# Fitting an antibody Fv to a charged face of gp17

The site on tail completion protein gp17 from Wohlfahrtiimonas chitiniclastica posed a problem of mixed chemistry. Nonpolar side chains lay among arginines and acidic residues, so an antibody Fv had to cover the greasy surface while giving nearby charges either a partner or access to water. All structures and changes in binding described here were computed predictions, and none was measured experimentally.

Target sequence: MNQLIFNLFYQDDELKKLLTHKGMPQIFSGGLAPLDGALPYVTWQIISKVPTQTMGNQTKNNRSRIQFDIYSSDERQALQIQKLFNQRLERIGYVLRSAGPMREPETKHYRISQDVSFITGDLYE

Starting Fv: VH: QVQLVQSGAEVKKPGASVKVSCKAFGYTSTFPLIHWVRQAPGQGLEWVGWINLDNGGTRYAQKFQGRVTMTRDTSISTAYMELSRLRSDDTAVYYCARIESILVVALSSWGQGTMVTVSS VL: DIQMTQSPSSVSASVGDRVTIACQASQYINSDVNWYQQRPGKAPQLLIYKASSLQSGVPSRFSGSGSGTDFTLTINSLQPEDFATYYCQQALTLPFTFGGGTKLEIK

Structure prediction before any mutation:
Amino acid sequence: MNQLIFNLFYQDDELKKLLTHKGMPQIFSGGLAPLDGALPYVTWQIISKVPTQTMGNQTKNNRSRIQFDIYSSDERQALQIQKLFNQRLERIGYVLRSAGPMREPETKHYRISQDVSFITGDLYE
Amino acid sequence: QVQLVQSGAEVKKPGASVKVSCKAFGYTSTFPLIHWVRQAPGQGLEWVGWINLDNGGTRYAQKFQGRVTMTRDTSISTAYMELSRLRSDDTAVYYCARIESILVVALSSWGQGTMVTVSS
Amino acid sequence: DIQMTQSPSSVSASVGDRVTIACQASQYINSDVNWYQQRPGKAPQLLIYKASSLQSGVPSRFSGSGSGTDFTLTINSLQPEDFATYYCQQALTLPFTFGGGTKLEIK
């Protein structure tokens, strides 16, 4: 999954430009965040992973629901990152839920949360 | 590995509708999007939209919004594209096609095409 | 929408020749360009994806190059089965858009 997310989004030149800090990708799994507080960044996590089964065959596919969270100090930048993600995702998947941008009370940072569902083969194991 | 087989040629009058089918053989839900692309005689290729065979979600090119409806029947792994209020410039071969892997955003499998002729 | 401008619209060549087909995008599209071959009366077939990656089963005489806005398809030793129409296609955003095509004819 980490390699799939990285290949799908970070290798896009526009997203790479927005999500690189000091030569480092700003896309993190789980609840991780950049230690130096750099913005913007994106986190991803698997919410559910359900095997897709067919009659007479063992499943070789999974339906994965993935939550993406986009963090930025700038609302327009958060929306720009969301737009680029959605343009790439609509070729391969479908956004199930979106919330935000929401301003975090203490940090004043913006957060957009999105759930995405798509089917992947066993190749990402 | 997935084979796409389309319904036969259609002849329609202006103002009518046409519904083209695309059946996926060997479909295992690896990638559920069926894309539709058309080609007028002697012309290039034009993307019409896609349908998700798993959830029925759709996306249409703006040019076709309001005239195209894509549906599916998951029990027979079949996608449908219906184009309404047909005009003579809708005369084309209509292809279904799919992306084999989410890592390769390219139409790697194509149906044989369905000729739709719109004439008085 | 992203426009793809393909040139030339046709080319006449002999078996064994080297042929180059150009495609220009109306905006920066990374390397998200695919190339298709279409023989008369047949559906298109994928040749090249992501500007330069060869689809499985495609002969090595086909190659693709470019990034950003300018892309090329090259056939390095033209064979009789290569006489067809070729299309470039951007795959960065929907709607997918195609070049106008290049018809490759035998001289």

Residues were numbered sequentially along each chain, without an antibody numbering scheme. In the starting model, heavy-chain F31, L33 and I102 gathered around target I92, while heavy-chain V105 and light-chain A91, L94 and F96 met target R91. Heavy-chain D54 and R59 formed salt bridges with target R63 and E90, respectively, and light-chain Y28 and N30 reached the acidic target pair D12 and D13. Each mutant was built on, and compared with, the working design, meaning the best one so far.

## The heavy-chain loops around target I92 and Y94

The first mutant combined heavy-chain G57P and I102P, and it ranked higher. In CDR-H2, glycine had made no steady contact, whereas proline rested against target Y94. In CDR-H3, isoleucine had touched target L4, I92 and F118, and proline kept only I92. The new ring contact or stiffer loops may have outweighed that loss, though the substitutions were not separated. Both were carried forward.

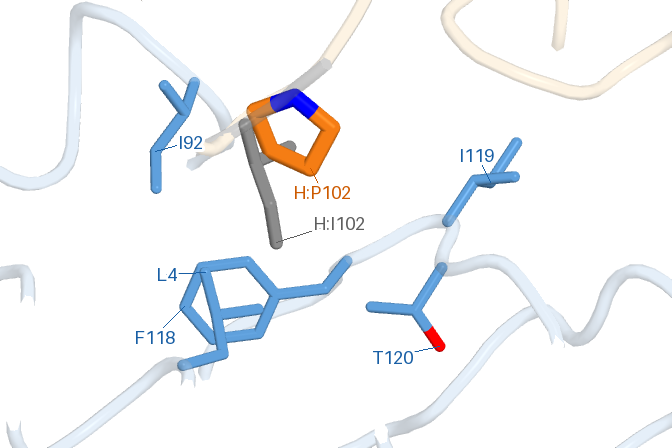
Heavy-chain I102P near target L4, I92 and F118, with the old side chain in gray, the new one in orange and the target in blue. Each close-up shows one of several predicted models, with close polar atoms joined by dashes; the text follows the consensus of the predictions, so the two can differ.

Heavy-chain P32Q with I99E ranked far lower. P32 in CDR-H1 had lain against target I119, and I99 in CDR-H3 had grazed target R91. The mutant could not be placed reliably on the target, so its contacts were unknown, and any attraction between the glutamate and target R91 remained speculation.

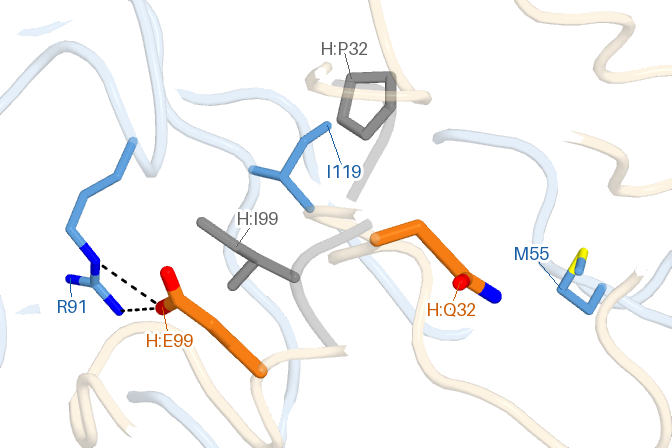
Heavy-chain I99E and P32Q with target M55, R91 and I119.

Predicted affinity increased with heavy-chain F31D and N55D, and both joined the working design. Position 31 gave up its contact with target I92. At position 55, aspartate kept the hydrogen bond to target Y94, settled against Y94 and R63, and formed a salt bridge with R63, which plausibly supplied the gain. Elsewhere, heavy-chain P102 reached target L4, and light-chain D32 no longer sat near the like charge of target D12.

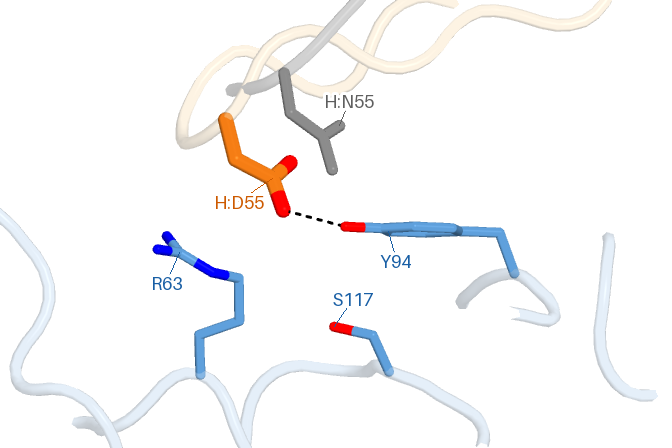
Heavy-chain N55D beside target R63, Y94 and S117.

Heavy-chain L103Y with light-chain L92F was predicted to be strongly deleterious. The tyrosine met target Q3 and L4, as leucine had. The phenylalanine, in CDR-L3, stayed against target R88 and added a backbone hydrogen bond to it, while light-chain N30 gained one to the backbone of target Q11. These contacts did not explain the drop.

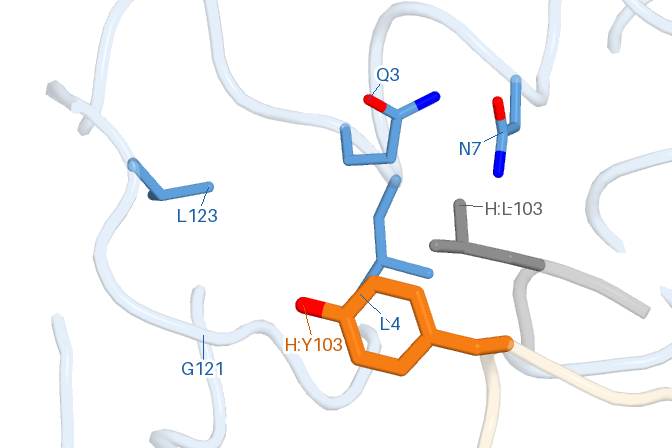
Heavy-chain L103Y with target Q3, L4 and N7.

Heavy-chain I99Y, made alone, ranked higher and was kept. Where isoleucine had only brushed target R91, tyrosine formed a hydrogen bond to its backbone. The longer side chain probably bridged a gap and delivered a hydroxyl to a polar group that isoleucine could not satisfy.

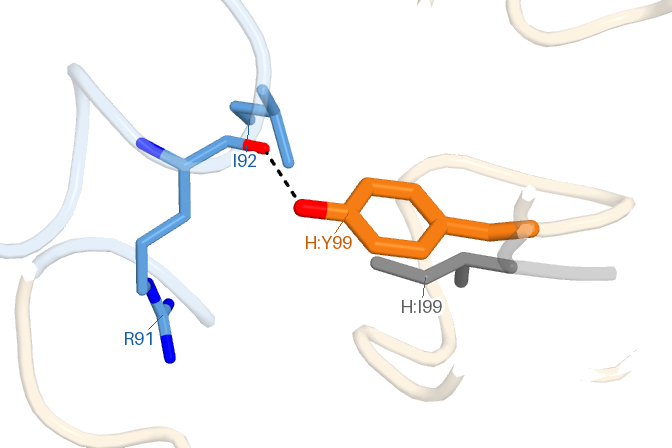
Heavy-chain I99Y next to target R91 and I92.

Predicted affinity decreased sharply with heavy-chain P57N alone. Asparagine still lay against target Y94, but the Fv shifted and heavy-chain D55 lost its close packing with target R63. This suggested that proline did more than touch the tyrosine, perhaps by holding CDR-H2 in a shape that positioned its neighbors.

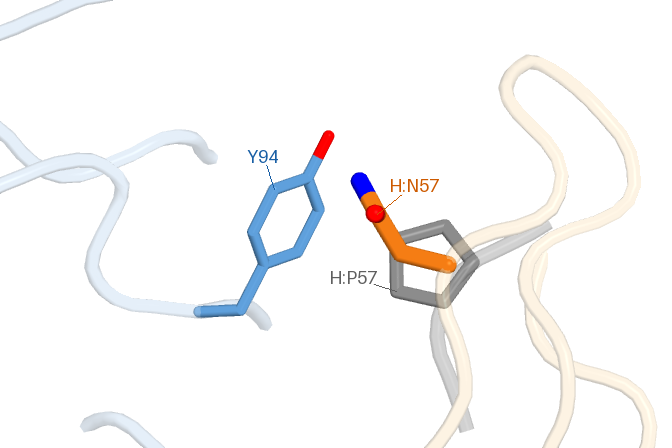
Heavy-chain P57N beside target Y94.

## The flanks, from target M55 and R63 to D12 and D13

The mutant carrying heavy-chain Y27F and light-chain L94P ranked far lower. Y27 in CDR-H1 had covered target T54 and M55, while phenylalanine only skimmed M55 and N57. The proline kept leucine's contact with target E90. New contacts formed with target N61, M55 and Y124, but heavy-chain L33, W50 and D54 lost their respective interactions with target I92, E90 and R63. Trading central contacts for peripheral ones may have caused the decline.

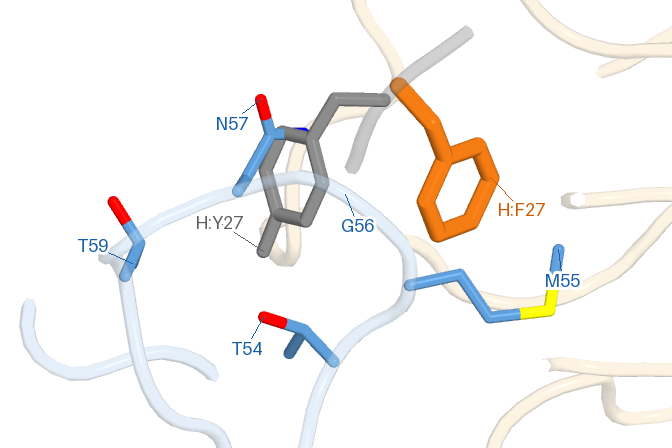
Heavy-chain Y27F near target T54, M55 and N57.

Heavy-chain D55Y with L103N was predicted to be highly deleterious. The substitutions removed an acid paired with target R63 and a leucine resting on target Q3 and L4. Either loss could have mattered, but the model found no dependable placement from which to judge the new side chains.

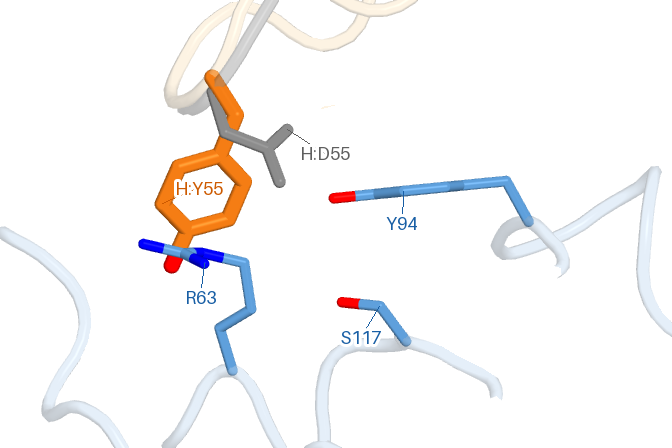
Heavy-chain D55Y, laid onto the earlier design's pose, with target R63, Y94 and S117.

Combining heavy-chain D55N with light-chain N30S greatly decreased predicted affinity. The restored asparagine still touched target R63 and hydrogen-bonded to Y94, but the salt bridge was gone. In CDR-L1, N30 had hydrogen-bonded to target D12 and the backbone of D13, whereas the shorter serine scarcely reached D13. Polar contacts were lost on both flanks, so neither substitution could be blamed alone.

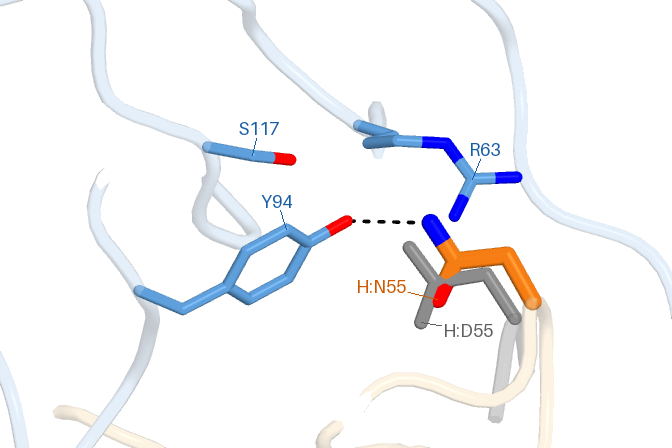
Heavy-chain D55N with target R63, Y94 and S117.

Heavy-chain Y27A with light-chain N30F also ranked far lower. Alanine left target T54 and M55 without their former partner. Phenylalanine lay against target D13 and E14 without asparagine's hydrogen bonds, and neighboring light-chain Y28 lost its hold on D13. A nonpolar ring was probably a poor match for this acidic stretch, and added contacts with target T52 and R88 did not compensate.

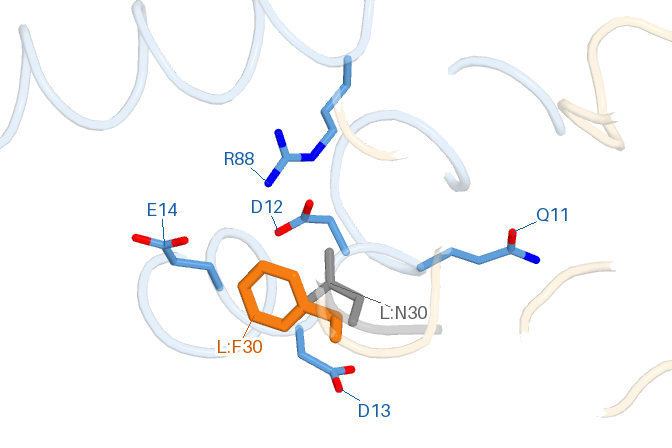
Light-chain N30F beside target D12, D13 and E14.

Predicted affinity decreased with heavy-chain P57R and P102L. Each new residue kept its proline's partners, target Y94 for position 57 and target L4 and I92 for position 102. However, heavy-chain D55 no longer nestled against target R63 and Y94. The resemblance to P57N supported a loop-shaping role for P57, although P102L may have contributed.

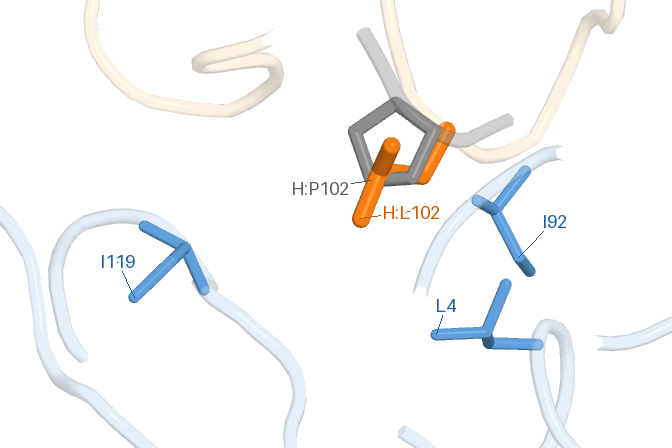
Heavy-chain P102L near target L4, I92 and I119.

Heavy-chain T30R was predicted to be neutral. Threonine had touched target N61, while arginine instead lay along target L123 and made a backbone hydrogen bond to Y124. One peripheral contact seemed about as useful as another, and the working design retained T30.

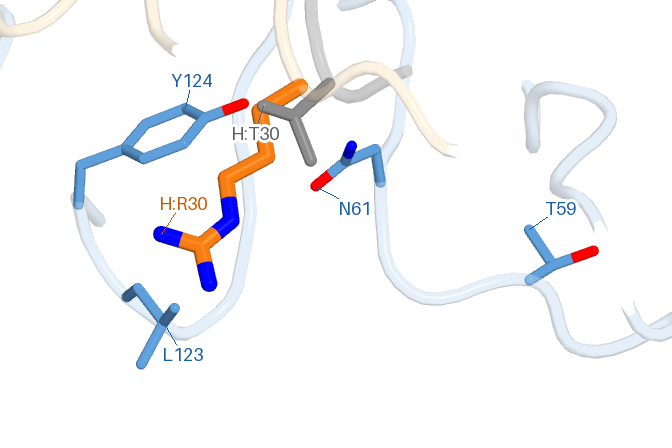
Heavy-chain T30R with target N61, L123 and Y124.

## The helix bearing target R88, E90 and R91, and the nearby acidic loop

Heavy-chain V105Y with light-chain A91F ranked far lower. Tyrosine kept valine's contact with target R91 and extended to I92, but phenylalanine lost alanine's backbone hydrogen bond and hardly met R91. The Fv moved, gaining a salt bridge from light-chain D32 to target R91 and a contact with R88, while heavy-chain L33, D55 and P102 lost packing against target I92, Y94 and L4. The added rings probably crowded the space around the arginine.

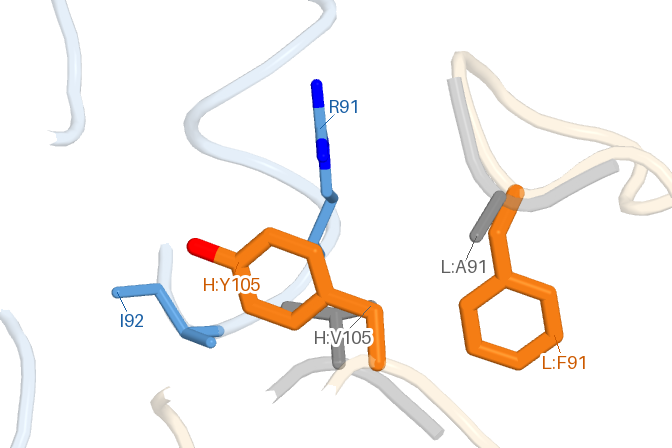
Heavy-chain V105Y and light-chain A91F around target R91 and I92.

A large decrease in predicted affinity followed light-chain N30H and A91Y. Histidine preserved the hydrogen bond to target D12 but not the one to the D13 backbone, and tyrosine preserved the backbone bond to target R91. Light-chain D32 again paired with R91, yet light-chain Y28 left target D13, and heavy-chain D54 lost its salt bridge to target R63. The larger residues may have disturbed the fit beyond their own sites.

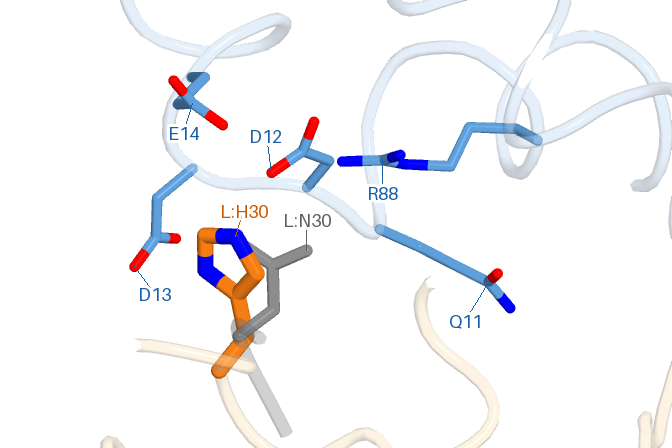
Light-chain N30H near target Q11, D12 and D13.

Heavy-chain R59W with L103N ranked lower. R59 in CDR-H2 had by then only a glancing contact with target E90, Y94 and V95, and tryptophan both leaned on E90 and hydrogen-bonded to it. Asparagine, however, replaced leucine's packing against target Q3 and L4 with faint contacts to L4 and N7, a plausible cost. Among other changes, light-chain D32 lost a salt bridge that it made with target R88 in the working design.

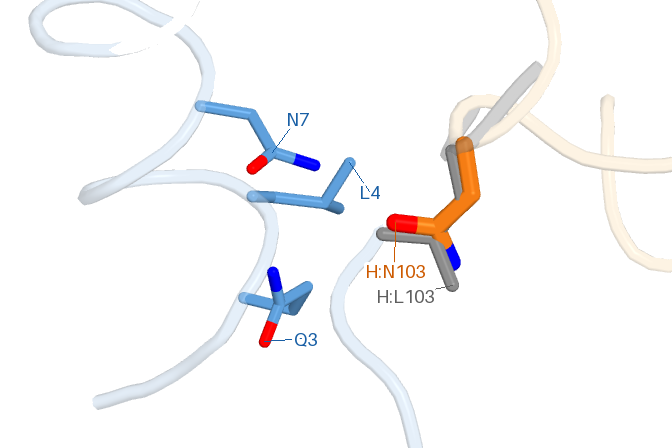
Heavy-chain L103N beside target Q3, L4 and N7.

Light-chain A91I and L94I together were predicted to be strongly deleterious. Position 91 kept its backbone hydrogen bond to target R91, and light-chain D32 gained a salt bridge to that arginine, but position 94 nearly lost touch with target E90. These modest changes did not fully explain so large a drop, although branching close to the backbone may have suited CDR-L3 poorly.

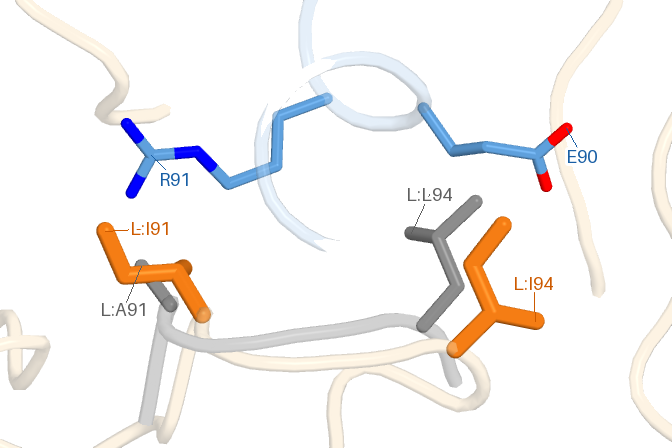
Light-chain A91I and L94I with target E90 and R91.

With light-chain N30R and K50H, the design ranked far lower. Arginine spread across target Q11, D12 and D13, exchanging asparagine's hydrogen bonds for one to the Q11 backbone. It formed no salt bridge with the acids and approached the positive charge of target R88. In CDR-L2, histidine relieved lysine's proximity to R88 but lost its contact with Q11, so the repulsion appeared simply to have moved.

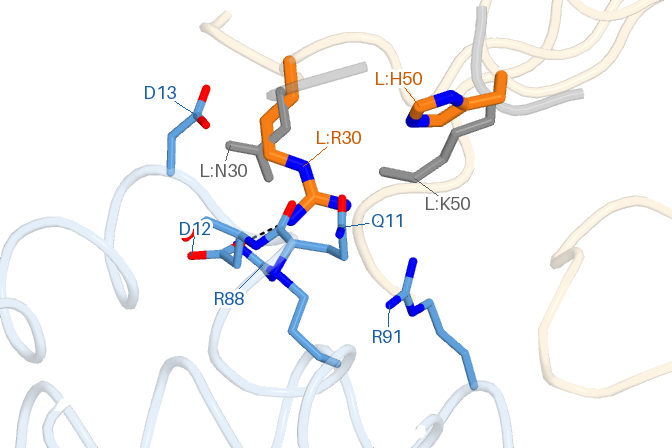
Light-chain N30R and K50H near target Q11, D12, D13 and R88.

## The whole interface

The best design overall carried heavy-chain F31D, N55D, G57P, I99Y and I102P, with the light chain unchanged. It ranked far higher than the starting Fv, and its interface was predicted with confidence.

Final Fv: VH: QVQLVQSGAEVKKPGASVKVSCKAFGYTSTDPLIHWVRQAPGQGLEWVGWINLDDGPTRYAQKFQGRVTMTRDTSISTAYMELSRLRSDDTAVYYCARYESPLVVALSSWGQGTMVTVSS VL: DIQMTQSPSSVSASVGDRVTIACQASQYINSDVNWYQQRPGKAPQLLIYKASSLQSGVPSRFSGSGSGTDFTLTINSLQPEDFATYYCQQALTLPFTFGGGTKLEIK

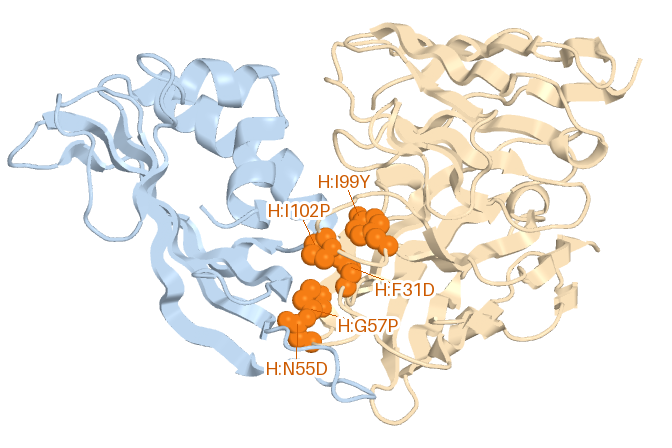
The final complex, with the target in pale blue, the Fv in pale orange and the side chains that differ from the start as orange spheres.

At the center of the site, the predictions favored a close fit around target R91 and I92. Heavy-chain L33, P102 and V105 and light-chain F96 supplied nonpolar surface, which heavy-chain L103 extended to target L4 and light-chain L94 to target E90. Heavy-chain W50 and Y99 offered hydrogen bonds to the target backbone, and I99Y was the only gain traced to a single substitution.

On one flank, the predictions favored acids at heavy-chain 54 and 55 facing target R63, with proline at 57 against target Y94. On the other, they favored the hydrogen-bonding light-chain Y28 and N30 at target D12 and D13. At the edge, tyrosine was preferred at heavy-chain 27 beside target T54 and M55, while heavy-chain 30 tolerated either threonine or arginine.

The changes to avoid were replacing heavy-chain P57, removing the charge of heavy-chain D55, enlarging light-chain A91, and exchanging light-chain N30, light-chain L94 or heavy-chain L103. Every mutant containing one of these ranked lower, though only position 57 was tested alone. Extra bulk or a new salt bridge near target R91 was no assurance of higher predicted affinity, and the favored fit kept the center and both flanks engaged together.